# Shaping a minibinder against a Sel1 repeat protein

Our target was a Sel1 repeat family protein from Oxalobacter paraformigenes, possibly a single domain of it. The site was a largely helical surface, with a nonpolar strip flanked by arginines and lysines.

The target sequence: MKKDYKEAMKWFRRAAEHGDNQAYVNIGILYGRGDGVRKDPNRAVQYYILGAQKGESEAQGLLGMAYALGKGITQDNEKALFWYKKAAGNGNIDAMKELGAIYANGRLGVKKDPEEAERWNAMAKKAEEQERN

The starting binder, 82 residues long: EDEEEDEEIIDIIDESSEANRGQLVTAALEFKVMNDMSDKKFRKLFKRLKKVVKKKGISDETSSQEDYEKLVKEVAKEMKKE

Co-folded model of the target and the binder:
């Protein structure tokens, strides 16, 4: 069965109007991929910003990635790090892993810091173990 | 004043993108987040921004992201003085 992305968009928009903050993330993903809409990375980021302010860790991680890559928004190392750390603090395991790699390799303008990298990697492992239990 | 209350943010995003003002929305949303601005305050800010850009004839075709960032900061500062 083909997915009906137009119908999904209608439901996500109604959910957002009723305070479902995950809906912002879902709408952003549709625009980022071009699913049922013309691909629009800038609009995707606008929805990620809304979700991020509302505390959605997935949006915070996607926003961090958007700043890191300059996708749909002007590239910015400090903002990328800020949002990755925010996402990780809210339980986003992918953001924890990305921070580990960033500090291990000195990316986004940070100096290599193996101890900081290990702290993020350990956090990711602990969070993964808790999800399995 | 419920019917005259602010436009929904989701409508602001979609209408502004189609009006070639996506970069203005992005700059305003960044400001909203960095200043922990409420949805209500944001809607008032953006309503003022729309008037300013319309009066000055500003669009994504004629303005840089940096231009929009400066505009948002200036308008927000003026609103604080009111």
């Amino acid at each position: 069965m083909k997915k009906d992305y137009k119908e999904a968009m209608k439901w996500f928009r109604r959910a957002a109007e009723h305070g479902d903050n995950q809906a912002y993330v879902n709408i952003g993903i549709l625009y980022g991929r071009g699913d049922g809409v013309r691909k629009d990375p800038n609009r995707a980021v606008q929805y990620y910003i809304l979700g991020a302010q509302k505390g959605e860790s997935e949006a915070q991680g996607l926003l961090g990635m958007a700043y890191a890559l300059g996708k749909g928004i002007t590239q910015d190392n400090e903002k990328a790090l800020f949002w990755y750390k925010k996402a990780a603090g809210n339980g986003n395991i992918d953001a924890m892993k990305e921070l580990g790699a960033i500090y291990a390799n000195g990316r986004l303008g940070v100096k290599k810091d193996p101890e900081e990298a290990e702290r993020w990697n350990a956090m990711a492992k602990k969070a993964e173990e808790q999800e399995r239990n | 004043e419920d019917e005259e209350e602010d436009e929904e943010i989701i409508d602001i995003i979609d209408e502004s993108s189609e009006a070639n003002r996506g970069q203005l929305v992005t700059a305003a949303l960044e400001f909203k987040v960095m200043n922990d601005m409420s949805d209500k305050k944001f809607r008032k800010l953006f309503k003022r921004l729309k008037k300013v850009v319309k009066k000055k004839g500003i669009s994504d075709e004629t303005s840089s992201q940096e231009d929009y960032e400066k505009l948002v900061k200036e308008v927000a500062k003026e609103m604080k003085k009111e």

Every structure and every effect on binding here was computed, and none was measured.

At the start, the binder's first helix lay against target R13, R43, Y47 and L50. Its second ran past target Q46, I49, Q53 and W83, and reached Y67, I73 and K79. Each step mutated the best binder so far, which I'll call the incumbent.

## 1. D36L and D39P

After D36L and D39P, the binder showed a loss in predicted affinity relative to the starting design. Binder D36, in a loop, had only grazed target Q53, and leucine found no lasting partner. Binder D39, in the third helix, had formed a salt bridge with target K54, which proline could not make. That loss may have mattered, although binder D6 picked up the lysine. The starting design stayed.

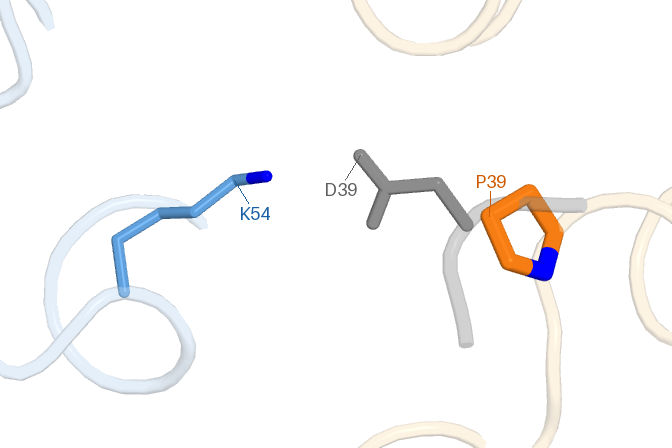
D39P near target K54, with the old side chain gray, the new one orange and target residues blue, as in all close-ups. The close-ups each come from a single predicted structure, whose polar contacts are dashed; the text follows the consensus of the predictions, so the two can differ.

## 2. I13L and V25N

I13L and V25N yielded a binder predicted to be tighter, and it became the incumbent. In the first helix, binder I13 had rested against target R43, Q46, Y47 and L50, whereas leucine only brushed Q46 and L50. In the second helix, asparagine kept the valine's contact with target Q46 and added a hydrogen bond. Amides pair well with each other, so that bond was a plausible source of the gain, though neither mutation was tested alone.

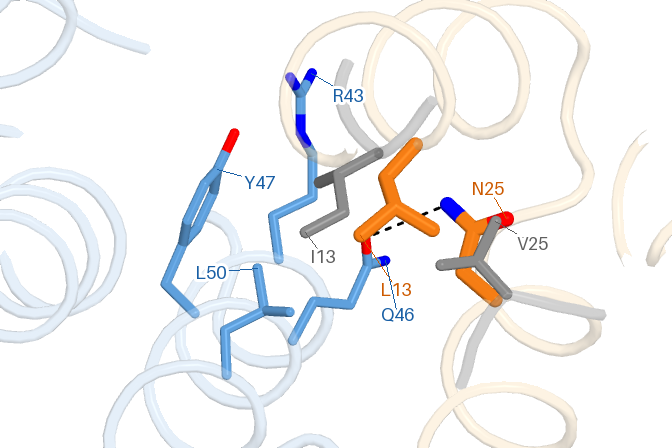
I13L and V25N beside target R43, Q46, Y47 and L50.

## 3. D14I and G22L

Introducing D14I and G22L severely impaired predicted binding, and both were dropped. The variant could not be placed reliably on the target. Binder D14, in the first helix, had made a salt bridge to target R13 and a hydrogen bond to target Y47, neither possible for isoleucine. Binder G22, in the second helix, had sat near target N42 and Q46, where leucine may have lacked room.

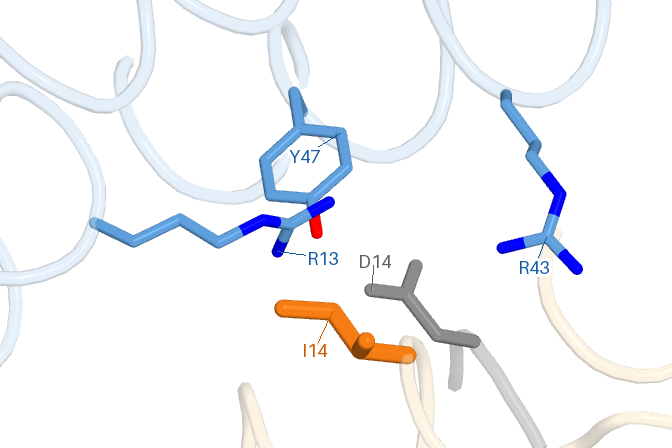
D14I with target R13, R43 and Y47.

## 4. E8R and L29V

The computed guess was that E8R and L29V weakened binding greatly, so the incumbent stood. At loop position 8, arginine touched target E17 as glutamate had, with no salt bridge despite the opposite charge. Binder L29, in the second helix, had spanned target Q46, I49 and L50. The shorter valine no longer reached Q46, and perhaps filled this patch less well.

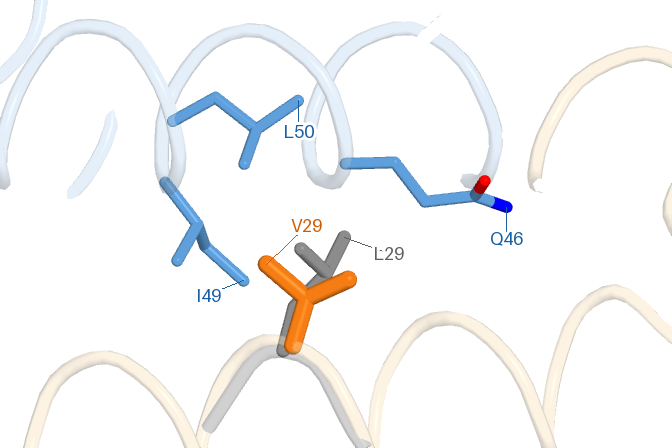
L29V against target Q46, I49 and L50.

## 5. L29I and E30D

After L29I and E30D, predicted affinity fell far below the incumbent's, and neither was kept. No dependable complex emerged, so I can only reason from the old contacts. Isoleucine, like valine, branches near the backbone and may have fitted the leucine's patch poorly. Binder E30 had hydrogen-bonded to target Y67, touched I73 and formed a salt bridge with K79. Aspartate offered the same charge with less reach.

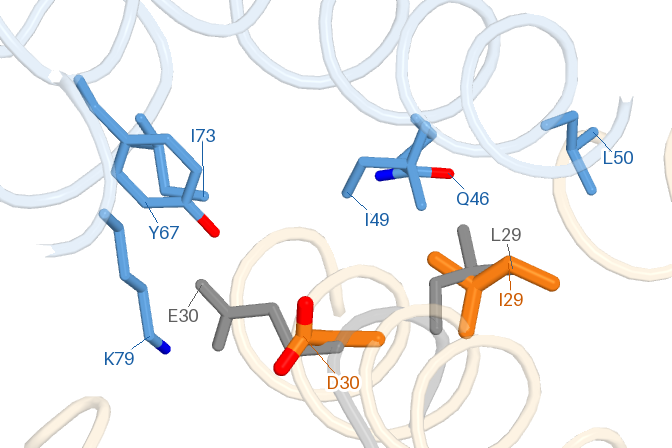
L29I and E30D facing target Q46, I49, L50, Y67, I73 and K79.

## 6. I10M and D39F

I10M and D39F gave a looser binder in the prediction, and the incumbent remained. Binder I10, in the first helix, had nestled against target R13, Y24 and Y47. The longer methionine kept these and reached target A16 and E17. Phenylalanine at 39, however, gave up the salt bridge to target K54, which again passed to binder D6. Broader contact at 10 did not make the pair an improvement.

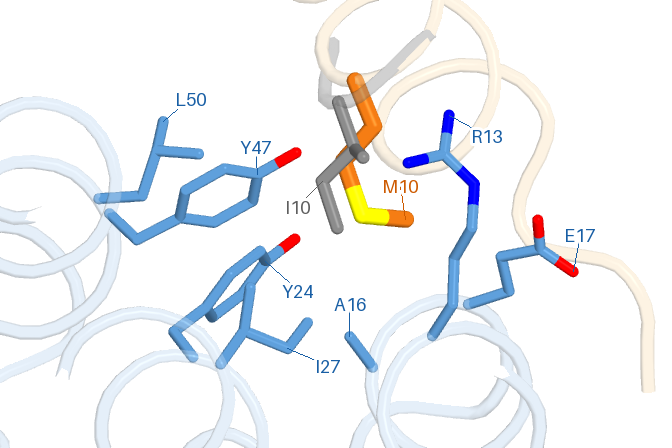
I10M among target R13, A16, E17, Y24, Y47 and L50.

## 7. E8Q and N25D

Once introduced, E8Q and N25D badly impaired modelled binding and were discarded. Glutamine at 8 still lay against target E17. Aspartate at 25 lost the hydrogen bond to target Q46 and hardly met it at all. Asparagine can both donate and accept hydrogen bonds, while charged aspartate only accepts, which may explain the difference.

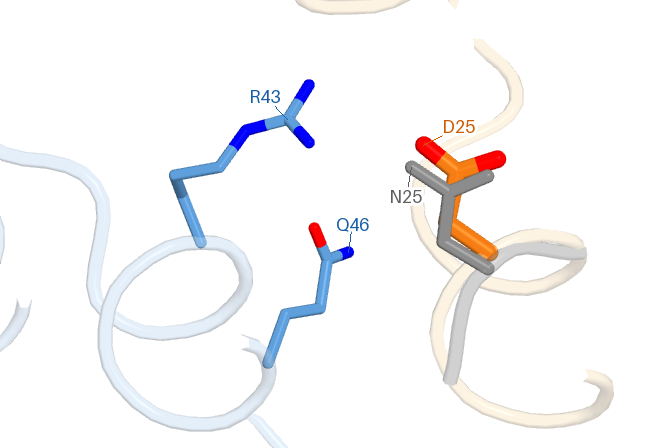
N25D near target R43 and Q46.

## 8. V33I and D36M

The expectation from modelling was that V33I and D36M weakened binding sharply, leaving the incumbent in place. The variant had no trustworthy placement. Binder V33, in the second helix, had sat against target Q53 and W83, and isoleucine's extra carbon may have crowded that spot. Methionine replaced an aspartate that scarcely contacted the target, so its part was unclear.

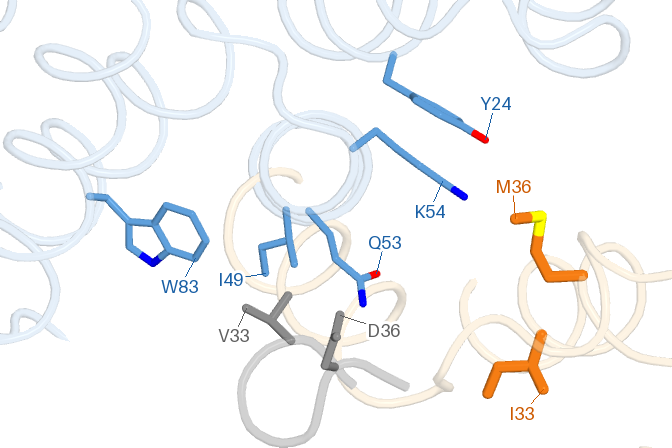
V33I and D36M, with the variant laid onto the earlier design's pose, near target I49, Q53, K54 and W83.

## 9. L13Q and D14Y

After L13Q and D14Y, the binder showed a large loss in predicted affinity, and the pair was set aside. Glutamine at 13 held no stable contact. Tyrosine at 14 merely skimmed target R13 and Y47, without the aspartate's salt bridge or hydrogen bond. The binder shifted, and its I9 and I10 left target L50 and Y24 respectively, suggesting that the first helix had lost its anchor.

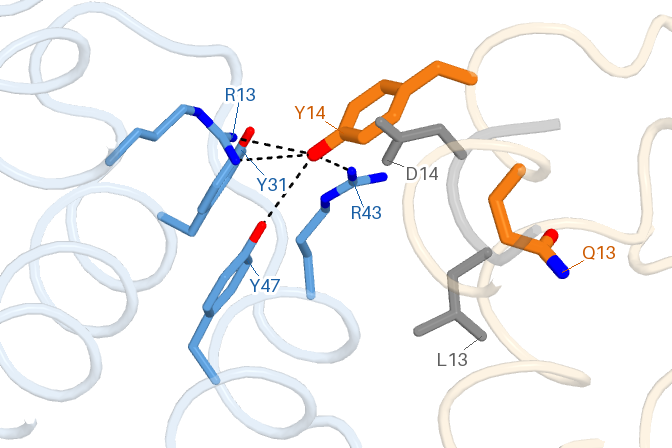
D14Y and L13Q, with the old binder laid onto the new pose, near target R13, Y31, R43 and Y47.

## 10. E18D and N25H

E18D and N25H produced a much looser binder by prediction, and neither went forward. Binder E18, in the first helix, had faint contact with target R43, and the shorter aspartate lost it. Histidine at 25, like aspartate before it, failed to hydrogen-bond to target Q46. Binder G22 and T26 bonded to that glutamine instead, apparently without making up the loss.

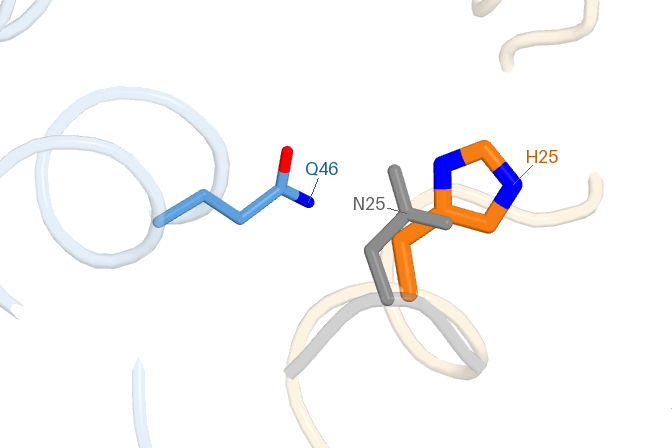
N25H beside target Q46.

## 11. D14F and D36H

Together, D14F and D36H strongly impaired computed binding, so the incumbent held. Phenylalanine at 14 settled against target R43, Q46 and Y47, but gave up the salt bridge to target R13 and the hydrogen bond to Y47. Histidine at 36 found no regular partner. I inferred that nonpolar bulk was a poor substitute for an acid beside these arginines.

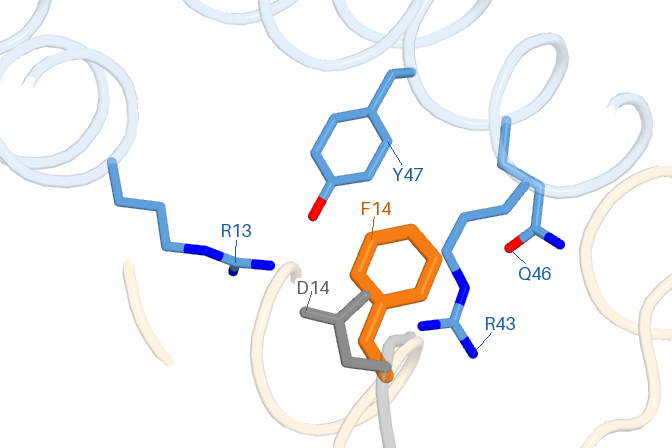
D14F against target R13, R43, Q46 and Y47.

## 12. I10A and E30P

The computed verdict was that I10A and E30P weakened binding drastically, and both were rejected. The binder's position on the target was left uncertain. Alanine removed most of the side chain that had met target R13, Y24 and Y47. Proline removed the acid that had engaged target Y67 and K79, and probably distorted the second helix, since it lacks a backbone amide hydrogen.

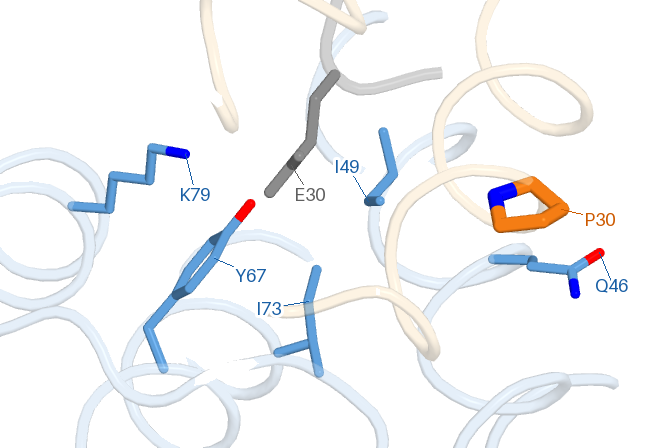
E30P, with the variant laid onto the earlier design's pose, near target Y67, I73 and K79.

## 13. E8Y and D36N

After E8Y and D36N, predicted affinity dropped far beneath that of the incumbent, which stayed. Tyrosine at 8 lost touch with target E17, asparagine at 36 lost the marginal contact with target Q53, and binder S17 lost its hydrogen bond to target Q46. These modest changes did not readily explain so large a fall.

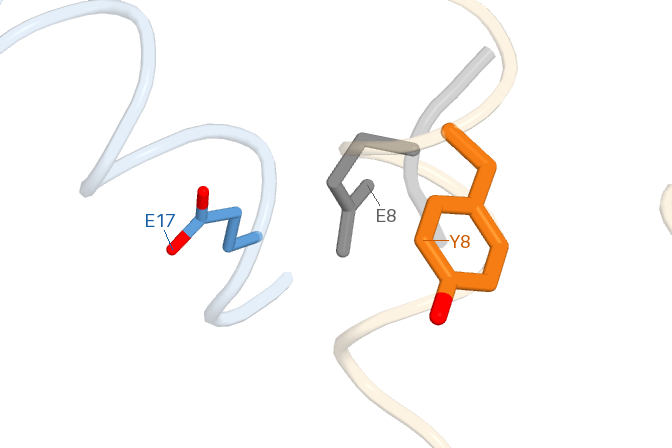
E8Y near target E17.

## 14. L13K and D36G

L13K and D36G made what was predicted to be a far looser binder, and it was not kept. Neither new residue made lasting contact. The binder shifted, with its I9 leaving target L50 and its I10 leaving target Y24. Lysine may have been unwelcome near the target's arginines, while glycine may have slackened the loop.

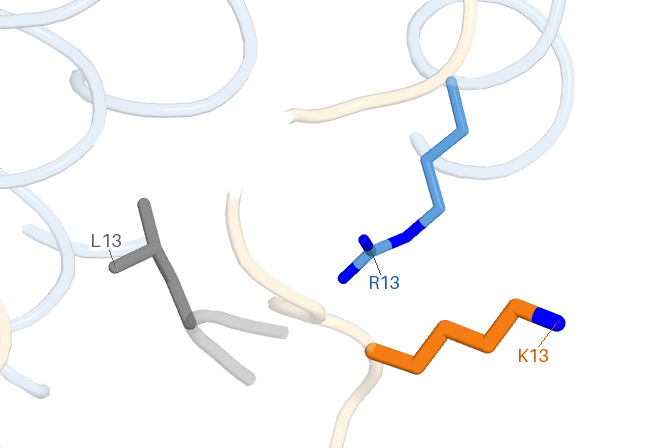
L13K, with the old binder laid onto the new pose, near target R13.

## 15. E8D and E30D

When introduced, E8D and E30D heavily impaired predicted binding, and the incumbent was retained. Aspartate at 8 sat close to the like charge of target E17. Aspartate at 30 kept its bonds to target Y67 and K79 but lost contact with I73. Binder K32 also lost a backbone hydrogen bond to target Q53, and binder D39 its salt bridge to target K54. Perhaps the shorter acid held its partners at the expense of the fit elsewhere.

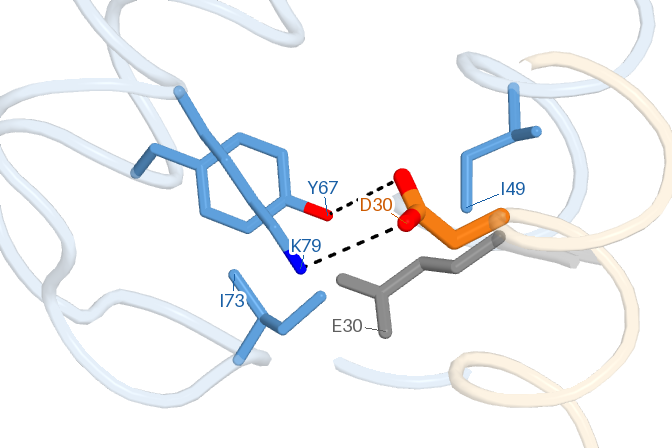
E30D with target I49, Y67, I73 and K79.

## 16. D14E and V33A

The computed guess was that D14E and V33A strengthened binding, and this variant became the incumbent. Glutamate at 14 kept the bonds to target R13 and Y47, and added a salt bridge and close contact with R43 and a hydrogen bond to Y31. Its extra methylene probably let the acid reach across this cluster. Alanine at 33 still met target Q53 and W83, and binder E69 gained a salt bridge to target K79. The two mutations' shares of the gain remained unknown.

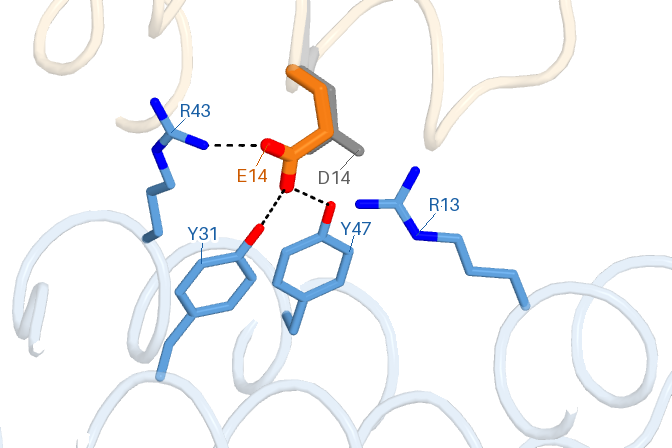
D14E among target R13, Y31, R43 and Y47.

## 17. L13Y and M34Y

After L13Y and M34Y, the binder showed a steep loss in predicted affinity against the new incumbent, and both were dropped. Tyrosine at 13 leaned on target Y47, while binder E14 lost its close contact with target R43. At 34, in the second helix, tyrosine met target F82 and W83 just as methionine had. The rings may have been too bulky, but the contacts did not settle this.

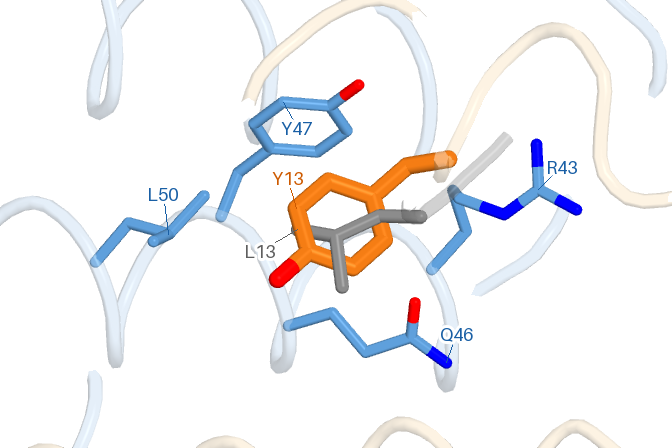
L13Y near target R43, Q46, Y47 and L50.

## 18. L13I and E14D

L13I and E14D yielded a binder modelled as looser, so the incumbent stood. Both restored starting residues. Isoleucine at 13 touched target Y47, and binder I10 lost contact with target R13. Aspartate at 14 kept salt bridges to target R13 and R43 and the bond to Y47, but lost the bond to Y31 and the snug fit against R43. This supported the value of glutamate's reach without isolating it.

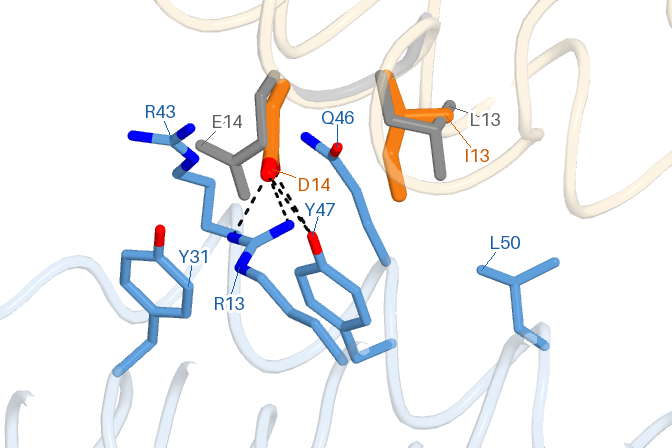
E14D and L13I with target R13, Y31, R43, Q46, Y47 and L50.

## What this target wanted

The best design came from step 16 and carried I13L, D14E, V25N and V33A. Its interface was modelled confidently, and its predicted binding was far better than the starting design's.

The final sequence: EDEEEDEEIIDILEESSEANRGQLNTAALEFKAMNDMSDKKFRKLFKRLKKVVKKKGISDETSSQEDYEKLVKEVAKEMKKE

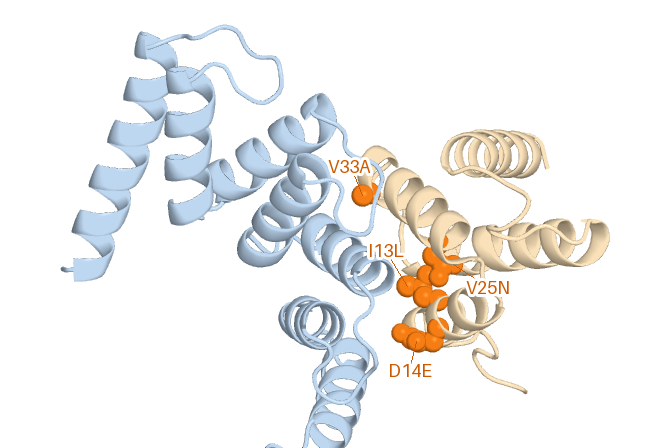
The whole final complex, with the target pale blue, the binder pale orange and the side chains that differ from the start as orange spheres.

Because mutations came in pairs, each preference was an inference. On the binder's first helix, the predictions favored a long acid at 14, facing target R13, R43, Y31 and Y47. Nonpolar I9 and I10 covered target L50, Y24 and Y47, and leucine was favored at 13 despite its light contact.

On the second helix, they favored asparagine at 25 for target Q46, leucine at 29 for target I49 and L50, and glutamate at 30 for target Y67 and K79. A small side chain at 33 and methionine at 34 suited the area around target W83. Further along the binder, an acid at 39 paired with target K54.

The predictions argued against nonpolar or aromatic residues at 14, polar or aromatic ones at 13, aspartate or histidine at 25, branching near the backbone at 29, aspartate or proline at 30, and extra bulk at 33. Every variant that replaced binder E8 or D36 also fared worse, so the predictions favored leaving even those lightly engaged loop acids alone.